Our target is the pyrroloquinoline quinone biosynthesis peptide chaperone PqqD, from Chloroflexota.

Target sequence: MTYAEEVPHRLAGLIWREVDDGTVIVSPTAGKIRVLNQIGSTIWELVDGTRSVTAIEAQLVATFKDVPRDRISQDLQAFLTDLTERGLVTWA

Starting nanobody, numbered sequentially along the chain: QVQLQESGGGLVQAGGSLRLSCAASGSISSSDPMGWYRQAPGKQREFVAISLRSITIYAGSVKGRFTISRDNAKNTVYLQMNSLEPEDTAVYYCNVNQDDEPYWGQGTQVTVSA

Structure prediction before any mutation:
Amino acid sequence: MTYAEEVPHRLAGLIWREVDDGTVIVSPTAGKIRVLNQIGSTIWELVDGTRSVTAIEAQLVATFKDVPRDRISQDLQAFLTDLTERGLVTWA
Amino acid sequence: QVQLQESGGGLVQAGGSLRLSCAASGSISSSDPMGWYRQAPGKQREFVAISLRSITIYAGSVKGRFTISRDNAKNTVYLQMNSLEPEDTAVYYCNVNQDDEPYWGQGTQVTVSA
């Protein structure tokens, strides 16, 4: 299933902090921790409930010009799937 | 499977300090986040602090008053709690995340009297 026209957003109430090499996400009640690398951090910032998957991909392509578009698309899909399964991202 | 044992809780007057310790048994890496949550009566368990490699993160309500530290050689995490307030009264739970699974200690009671 493609998420191309759907709009992902960060689950409300998460605690997270940008650090030099990524983002650390802390569940406020469940004790779960997720660490994102620099690319994941960029995606995390864009997943604010205002952008479709297609719009996020376009922004990533514009930001990471030395990365092939096919790789960006694959990594974005894998990232969103992983975070959705972990309960960190939801869809509107 | 990791087992965690907290210690250092007790009764203290407002403005006082306590230091909690949590020793982990089993194989723990500096890349396995360790930290503290707390649960006051009638409330959900809430995040207090976490240590992951060189990164520390605090809940807003404790920032500036609490300090988390870690001794990887001893598989032990500490929580120095200063300027304690009655609102800090709770059972404090040690937590480690390993392979995306949280593991919990039994908890240690902290009571801050006015």
């Amino acid at each position: 299933m493609t998420y191309a026209e759907e709009v992902p957003h960060r689950l409300a109430g998460l605690i997270w902090r940008e650090v030099d090499d990524g983002t650390v996400i802390v569940s406020p009640t469940a004790g779960k921790i997720r660490v994102l690398n620099q690319i994941g951090s960029t995606i995390w910032e864009l997943v604010d409930g205002t952008r479709s998957v297609t719009a996020i991909e376009a922004q990533l392509v514009a930001t990471f010009k030395d990365v092939p578009r096919d790789r960006i698309s694959q990594d974005l899909q894998a990232f969103l799937t992983d975070l959705t399964e972990r309960g960190l991202v939801t869809w509107a | 499977q990791v087992q965690l044992q907290e210690s250092g809780g007790g009764l203290v007057q407002a403005g006082g300090s306590l230091r909690l310790s949590c020793a982990a048994s089993g194989s723990i890496s500096s890349s396995d986040p360790m930290g503290w949550y707390r649960q006051a009566p009638g409330k959900q368990r809430e995040f207090v602090a976490i240590s992951l490699r060189s990164i520390t993160i605090y809940a807003g309500s404790v920032k500036g008053r609490f300090t988390i530290s870690r001794d990887n050689a001893k598989n032990t995490v500490y929580l120095q709690m200063n300027s304690l307030e009655p609102e800090d009264t709770a059972v404090y739970y040690c937590n480690v995340n390993q392979d995306d699974e949280p593991y919990w200690g039994q908890g240690t009671q902290v009571t801050v009297s006015a």

The structures and outcomes that follow are a model's predictions, and none has been measured.

## Design 1

We swap I to T at position 55 and Y to W at position 58, and the prediction is essentially unchanged. In the binder's CDR2, threonine rests against target V19 as isoleucine did, while neither ring at 58 keeps a lasting contact. The starting design remains the current lead.

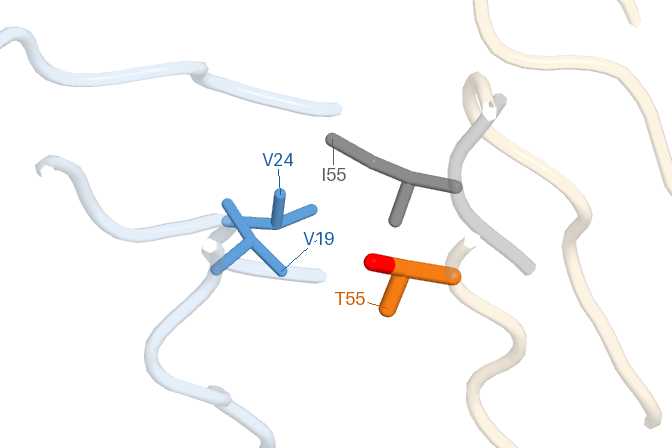
I to T at position 55 beside target V19 and V24, with the old side chain gray, the new one orange and the target blue. Each close-up shows one of several predicted models, with close polar atoms joined by dashes; the discussion ignores those that don't recur across predictions.

## Design 2

Swapping N to D at position 97 and P to E at position 102 scores below the current lead. In CDR3, N97 hydrogen-bonds to the backbone of target G31 and I33, and P102 lies against target G31 and K32. The variant cannot be placed reliably. Aspartate lacks asparagine's hydrogen-bond donor, which may contribute.

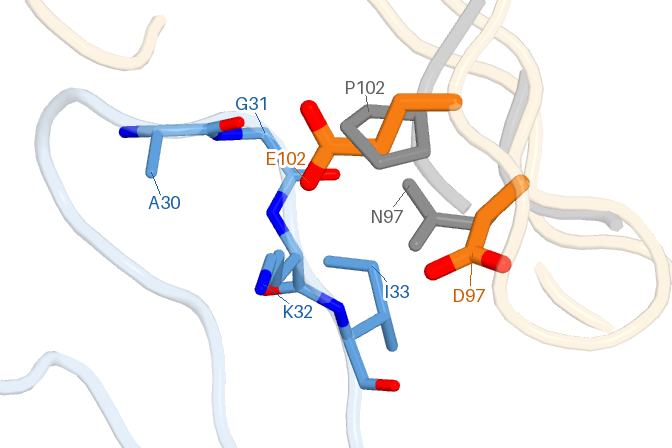
The swaps to D97 and E102, laid onto the earlier pose near target G31, K32 and I33.

## Design 3

With I to T at position 50 and L to Y at position 52, the design comes out ahead in the prediction. T50 keeps the contact with target I33, while the larger Y52 extends from target V24 to V35. Elsewhere, binder I57 reaches target V26, and binder N95 hydrogen-bonds to the target's G31 backbone. Better coverage of these hydrophobic strand residues may explain the gain. Both swaps go forward.

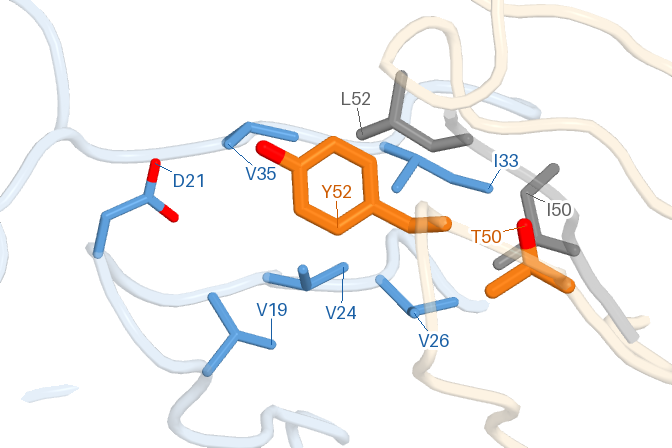
The swaps to T50 and Y52, with target V24, V26, I33 and V35.

## Design 4

Next come R to N at position 53 and P to W at position 102, which score far below the current lead. Binder R53 only grazes target D21, whereas P102 sits against target G31 and K32. No dependable pose emerges. Losing proline's compact, rigid ring is one possible cause.

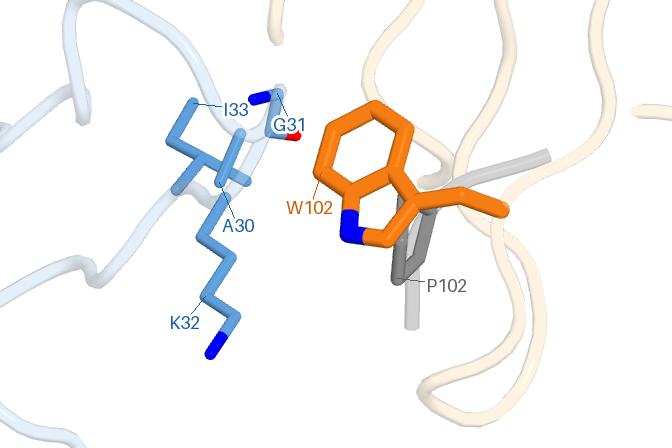
P to W at position 102, near target A30 through I33.

## Design 5

Y to N at position 52, with I to V at position 55, is predicted to bind more weakly. Asparagine hardly reaches target V24 and V35, which tyrosine covered. V55 adds target R17 and V24 to its V19 contact, but binder T56 loses its backbone hydrogen bond to target R17. The new contacts apparently cannot offset the losses.

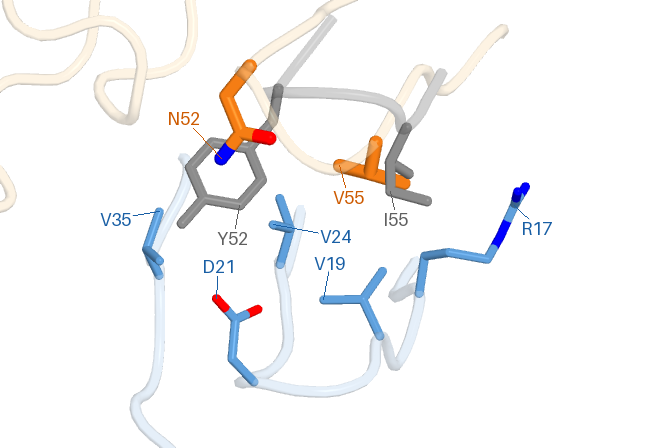
The swaps to N52 and V55, with target R17, V19, V24 and V35.

## Design 6

We try D to G at position 100 and P to D at position 102, and the pair comes out behind in the prediction. D100's salt bridges to target R34 and R86 give way to a backbone hydrogen bond with R86. D102 only brushes the target where proline sat snugly. Binder R53 gains a salt bridge to target D20, but binder Y37 and T56 lose hydrogen bonds, suggesting a wider disturbance.

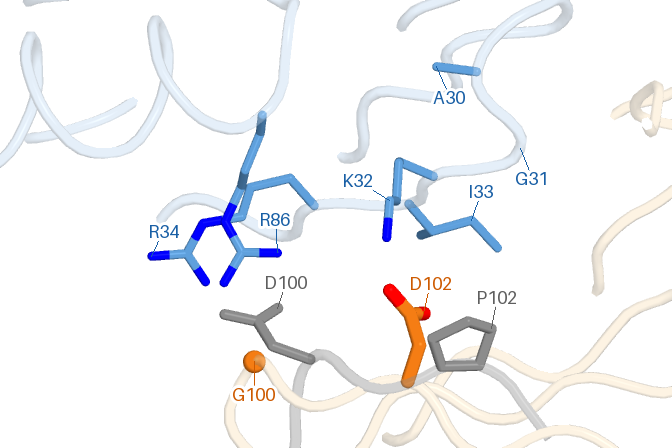
The swaps to G100 and D102, with target G31, K32, R34 and R86.

## Design 7

R to T at position 53 and N to E at position 95 together score far below the current lead. The model cannot settle on a complex. Binder R53 had little contact, but N95 hydrogen-bonded to the target's G31 backbone. Glutamate is longer and cannot donate to a backbone carbonyl, making it the likelier culprit.

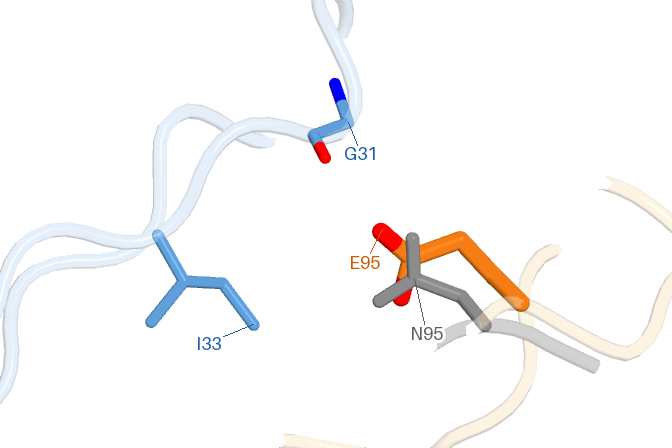
N to E at position 95, near target G31 and I33.

## Design 8

Swapping I to E at position 57 and D to W at position 100 weakens predicted binding. I57 lay across target R17, V24 and V26, and D100 paired with target R34 and R86. The new pose is uncertain, but we have put a charge beside valines and removed one beside arginines, and either could hurt.

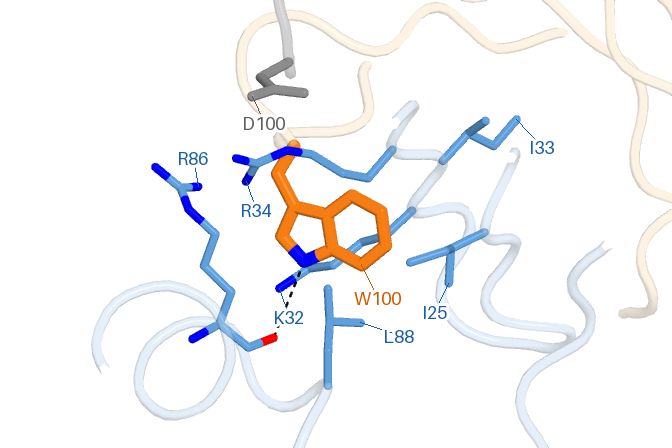
D to W at position 100, near target K32, R34 and R86.

## Design 9

Y to L at position 52 and Q to L at position 98 score about level with the current lead, which stays. L52 holds target V24 but lets go of V35, position 98 has no stable contact either way, and binder W104 picks up target A30. Leucine seems adequate at 52, so we should not credit design 3 to tyrosine alone.

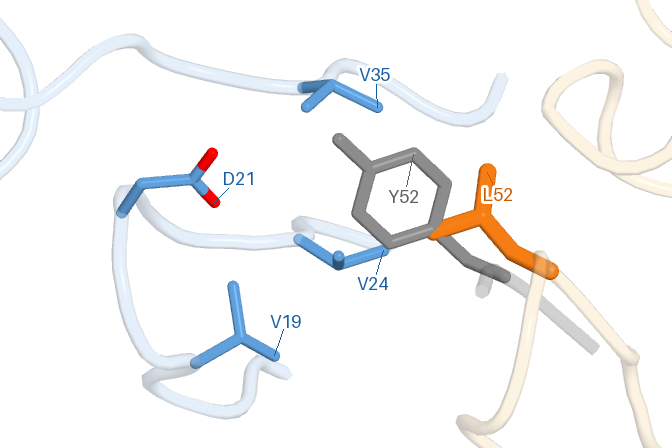
Y to L at position 52, with target V24 and V35.

## Design 10

Now we swap N to Q at position 97 and D to G at position 100, and the design is predicted to bind more tightly. Q97 keeps the backbone hydrogen bond to target I33 and the contact with K32, but releases G31, where binder Y37 adds a hydrogen bond. G100 trades the salt bridges for a backbone hydrogen bond to target K32. Binder Y52 takes over target I33 from T50.

Since G100 also appeared in design 6, which fell behind, its partner swap seems to matter. Both swaps join the current lead.

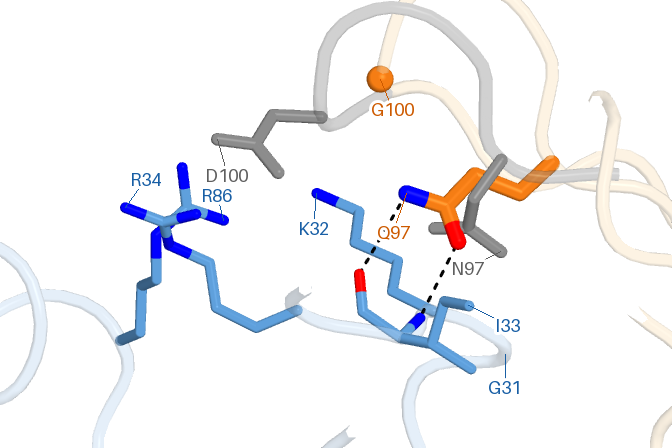
The swaps to Q97 and G100, with target G31 through R34 and R86.

## Design 11

T to N at position 50 plus I to R at position 57 comes out far behind in the prediction, with no trustworthy placement. Binder T50 was only marginally in contact, while I57 covered target R17, V24 and V26. Arginine plausibly suits neither the valines nor the neighboring positive charge.

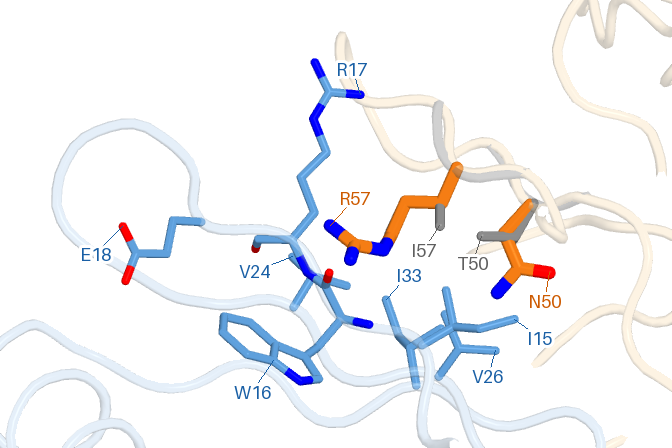
The swaps to N50 and R57, laid onto the earlier pose near target R17, V24, V26 and I33.

## Design 12

The swaps T to R at position 56 and P to I at position 102 score below the current lead. R56 loses threonine's backbone hydrogen bond to target R17. I102 still meets target G31 and K32, yet binder N95 and W104 slip off target G31 and A30 respectively. Proline may help position its neighbors.

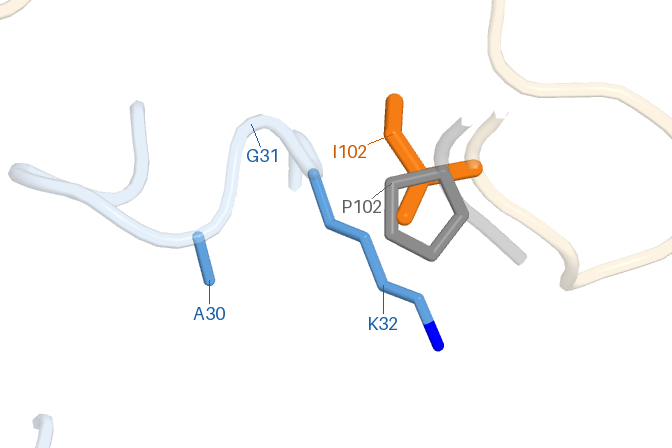
P to I at position 102, with target A30, G31 and K32.

## Design 13

With Q to D at position 97 and P to D at position 102, predicted binding is much weaker. The old residues gripped target G31 through I33, and the new ones yield no reliable pose. As in design 2, two acids fare poorly despite target K32 nearby, perhaps because this stretch needs hydrogen-bond donors and close fit more than charge.

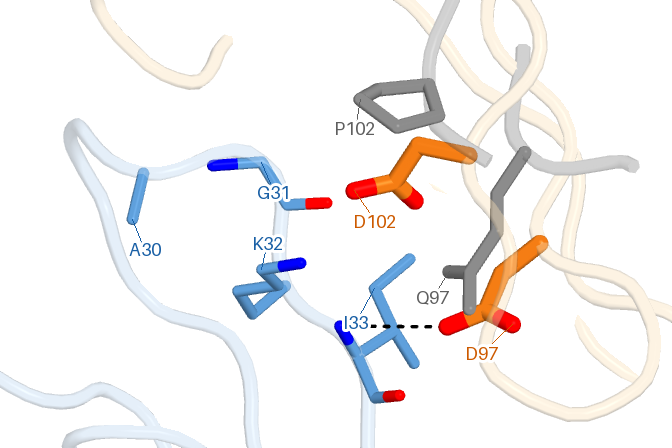
The swaps to D97 and D102, near target A30 through I33.

## Design 14

I to R at position 55 and T to N at position 56 land far below the current lead. R55 keeps target V19 and adds a salt bridge to target D20. However, N56 loses the backbone bond to target R17, and binder N95 sits less closely on target G31. These modest changes do not explain so large a drop.

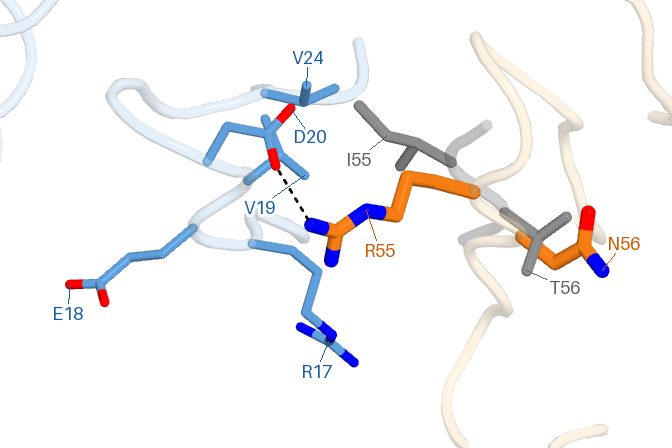
The swaps to R55 and N56, with target R17, V19 and D20.

## Design 15

We swap I to L at position 55 and G to D at position 100, and the design scores above the current lead. Leucine touches target V24 as well as V19. The restored aspartate keeps glycine's backbone bond to target K32 and adds salt bridges to target K32 and R86. These gains apparently outweigh binder K63 approaching the like-charged target R17, and binder T56 losing its bond there. We keep both swaps.

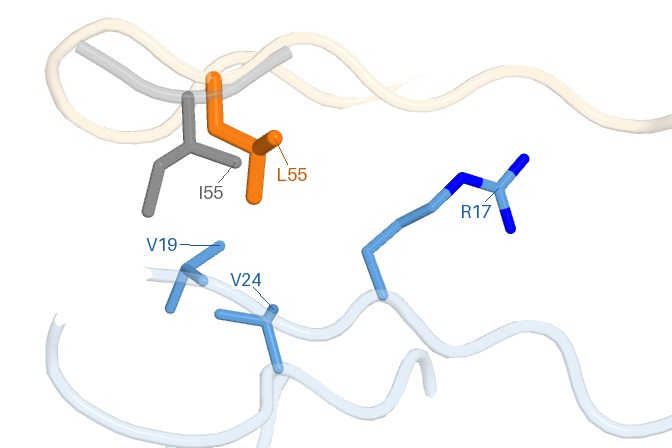
I to L at position 55, with target R17, V19 and V24.

## Design 16

I to M at position 57, with D to N at position 100, is predicted to bind much more weakly. Methionine spreads further, adding target I15 and W16. Neutral N100, though, loses the bonds to target K32 and R86 and just skims R34, while binder Y37 and Y52 also shed contacts. The lost charge pairing may contribute, although uncharged glycine was workable in design 10.

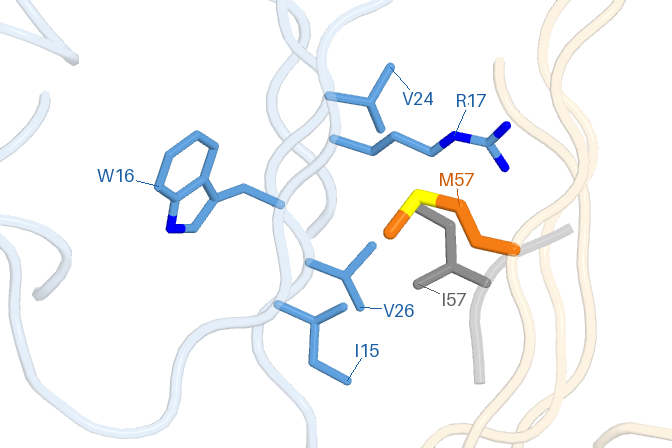
I to M at position 57, with target I15, W16, R17, V24 and V26.

## Design 17

Y to S at position 52 and P to K at position 102 come out far behind in the prediction. The model finds no convincing arrangement. Serine is probably too small to replace tyrosine across target V24, I33 and V35, and lysine brings positive charge toward target K32, where proline sat.

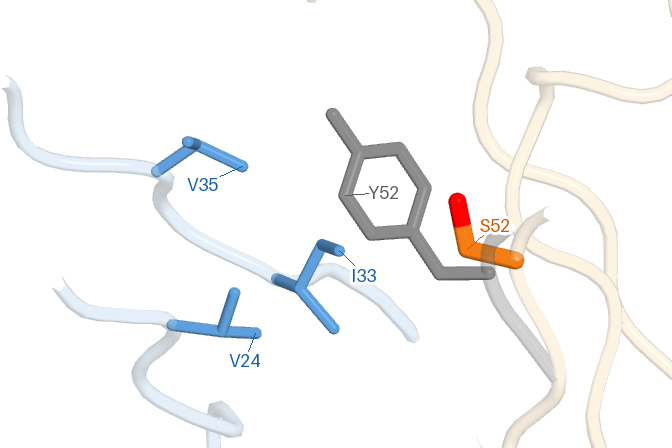
Y to S at position 52, laid onto the earlier pose near target V24, I33 and V35.

## What the target wants

The best overall is design 15, carrying T50, Y52, L55 and Q97. It scores far above the start, with a moderately confident predicted interface.

Final sequence: QVQLQESGGGLVQAGGSLRLSCAASGSISSSDPMGWYRQAPGKQREFVATSYRSLTIYAGSVKGRFTISRDNAKNTVYLQMNSLEPEDTAVYYCNVQQDDEPYWGQGTQVTVSA

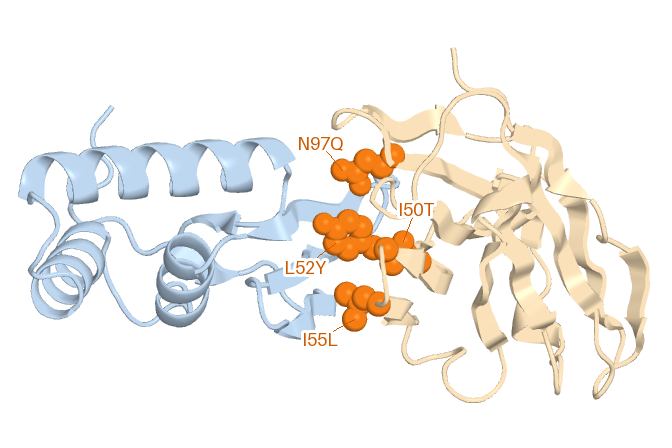
The final complex, with the target pale blue, the binder pale orange and the changed side chains as orange spheres.

Every swap came paired, so preferences at single positions are inferences. The predictions favor hydrophobic cover over the target's V19, V24, V26, I33 and V35: tyrosine or leucine at binder position 52, leucine at 55 and isoleucine at 57. The unchanged binder P33 and F47 add contacts with target I33 and with I15 and V26, respectively.

Along target S27 through I33, they favor hydrogen bonds to the backbone, supplied by binder Y37, the F47 main chain and neutral amides at 95 and 97. Binder P102 and W104 fit against this same stretch. Charge appears useful at binder position 100, where aspartate meets target K32 and R86.

The predictions argue against acids at binder positions 95 and 97, charge at 57, and small polar residues at 52. Every design that replaced P102 or T56 also fell behind, so both are best left in place.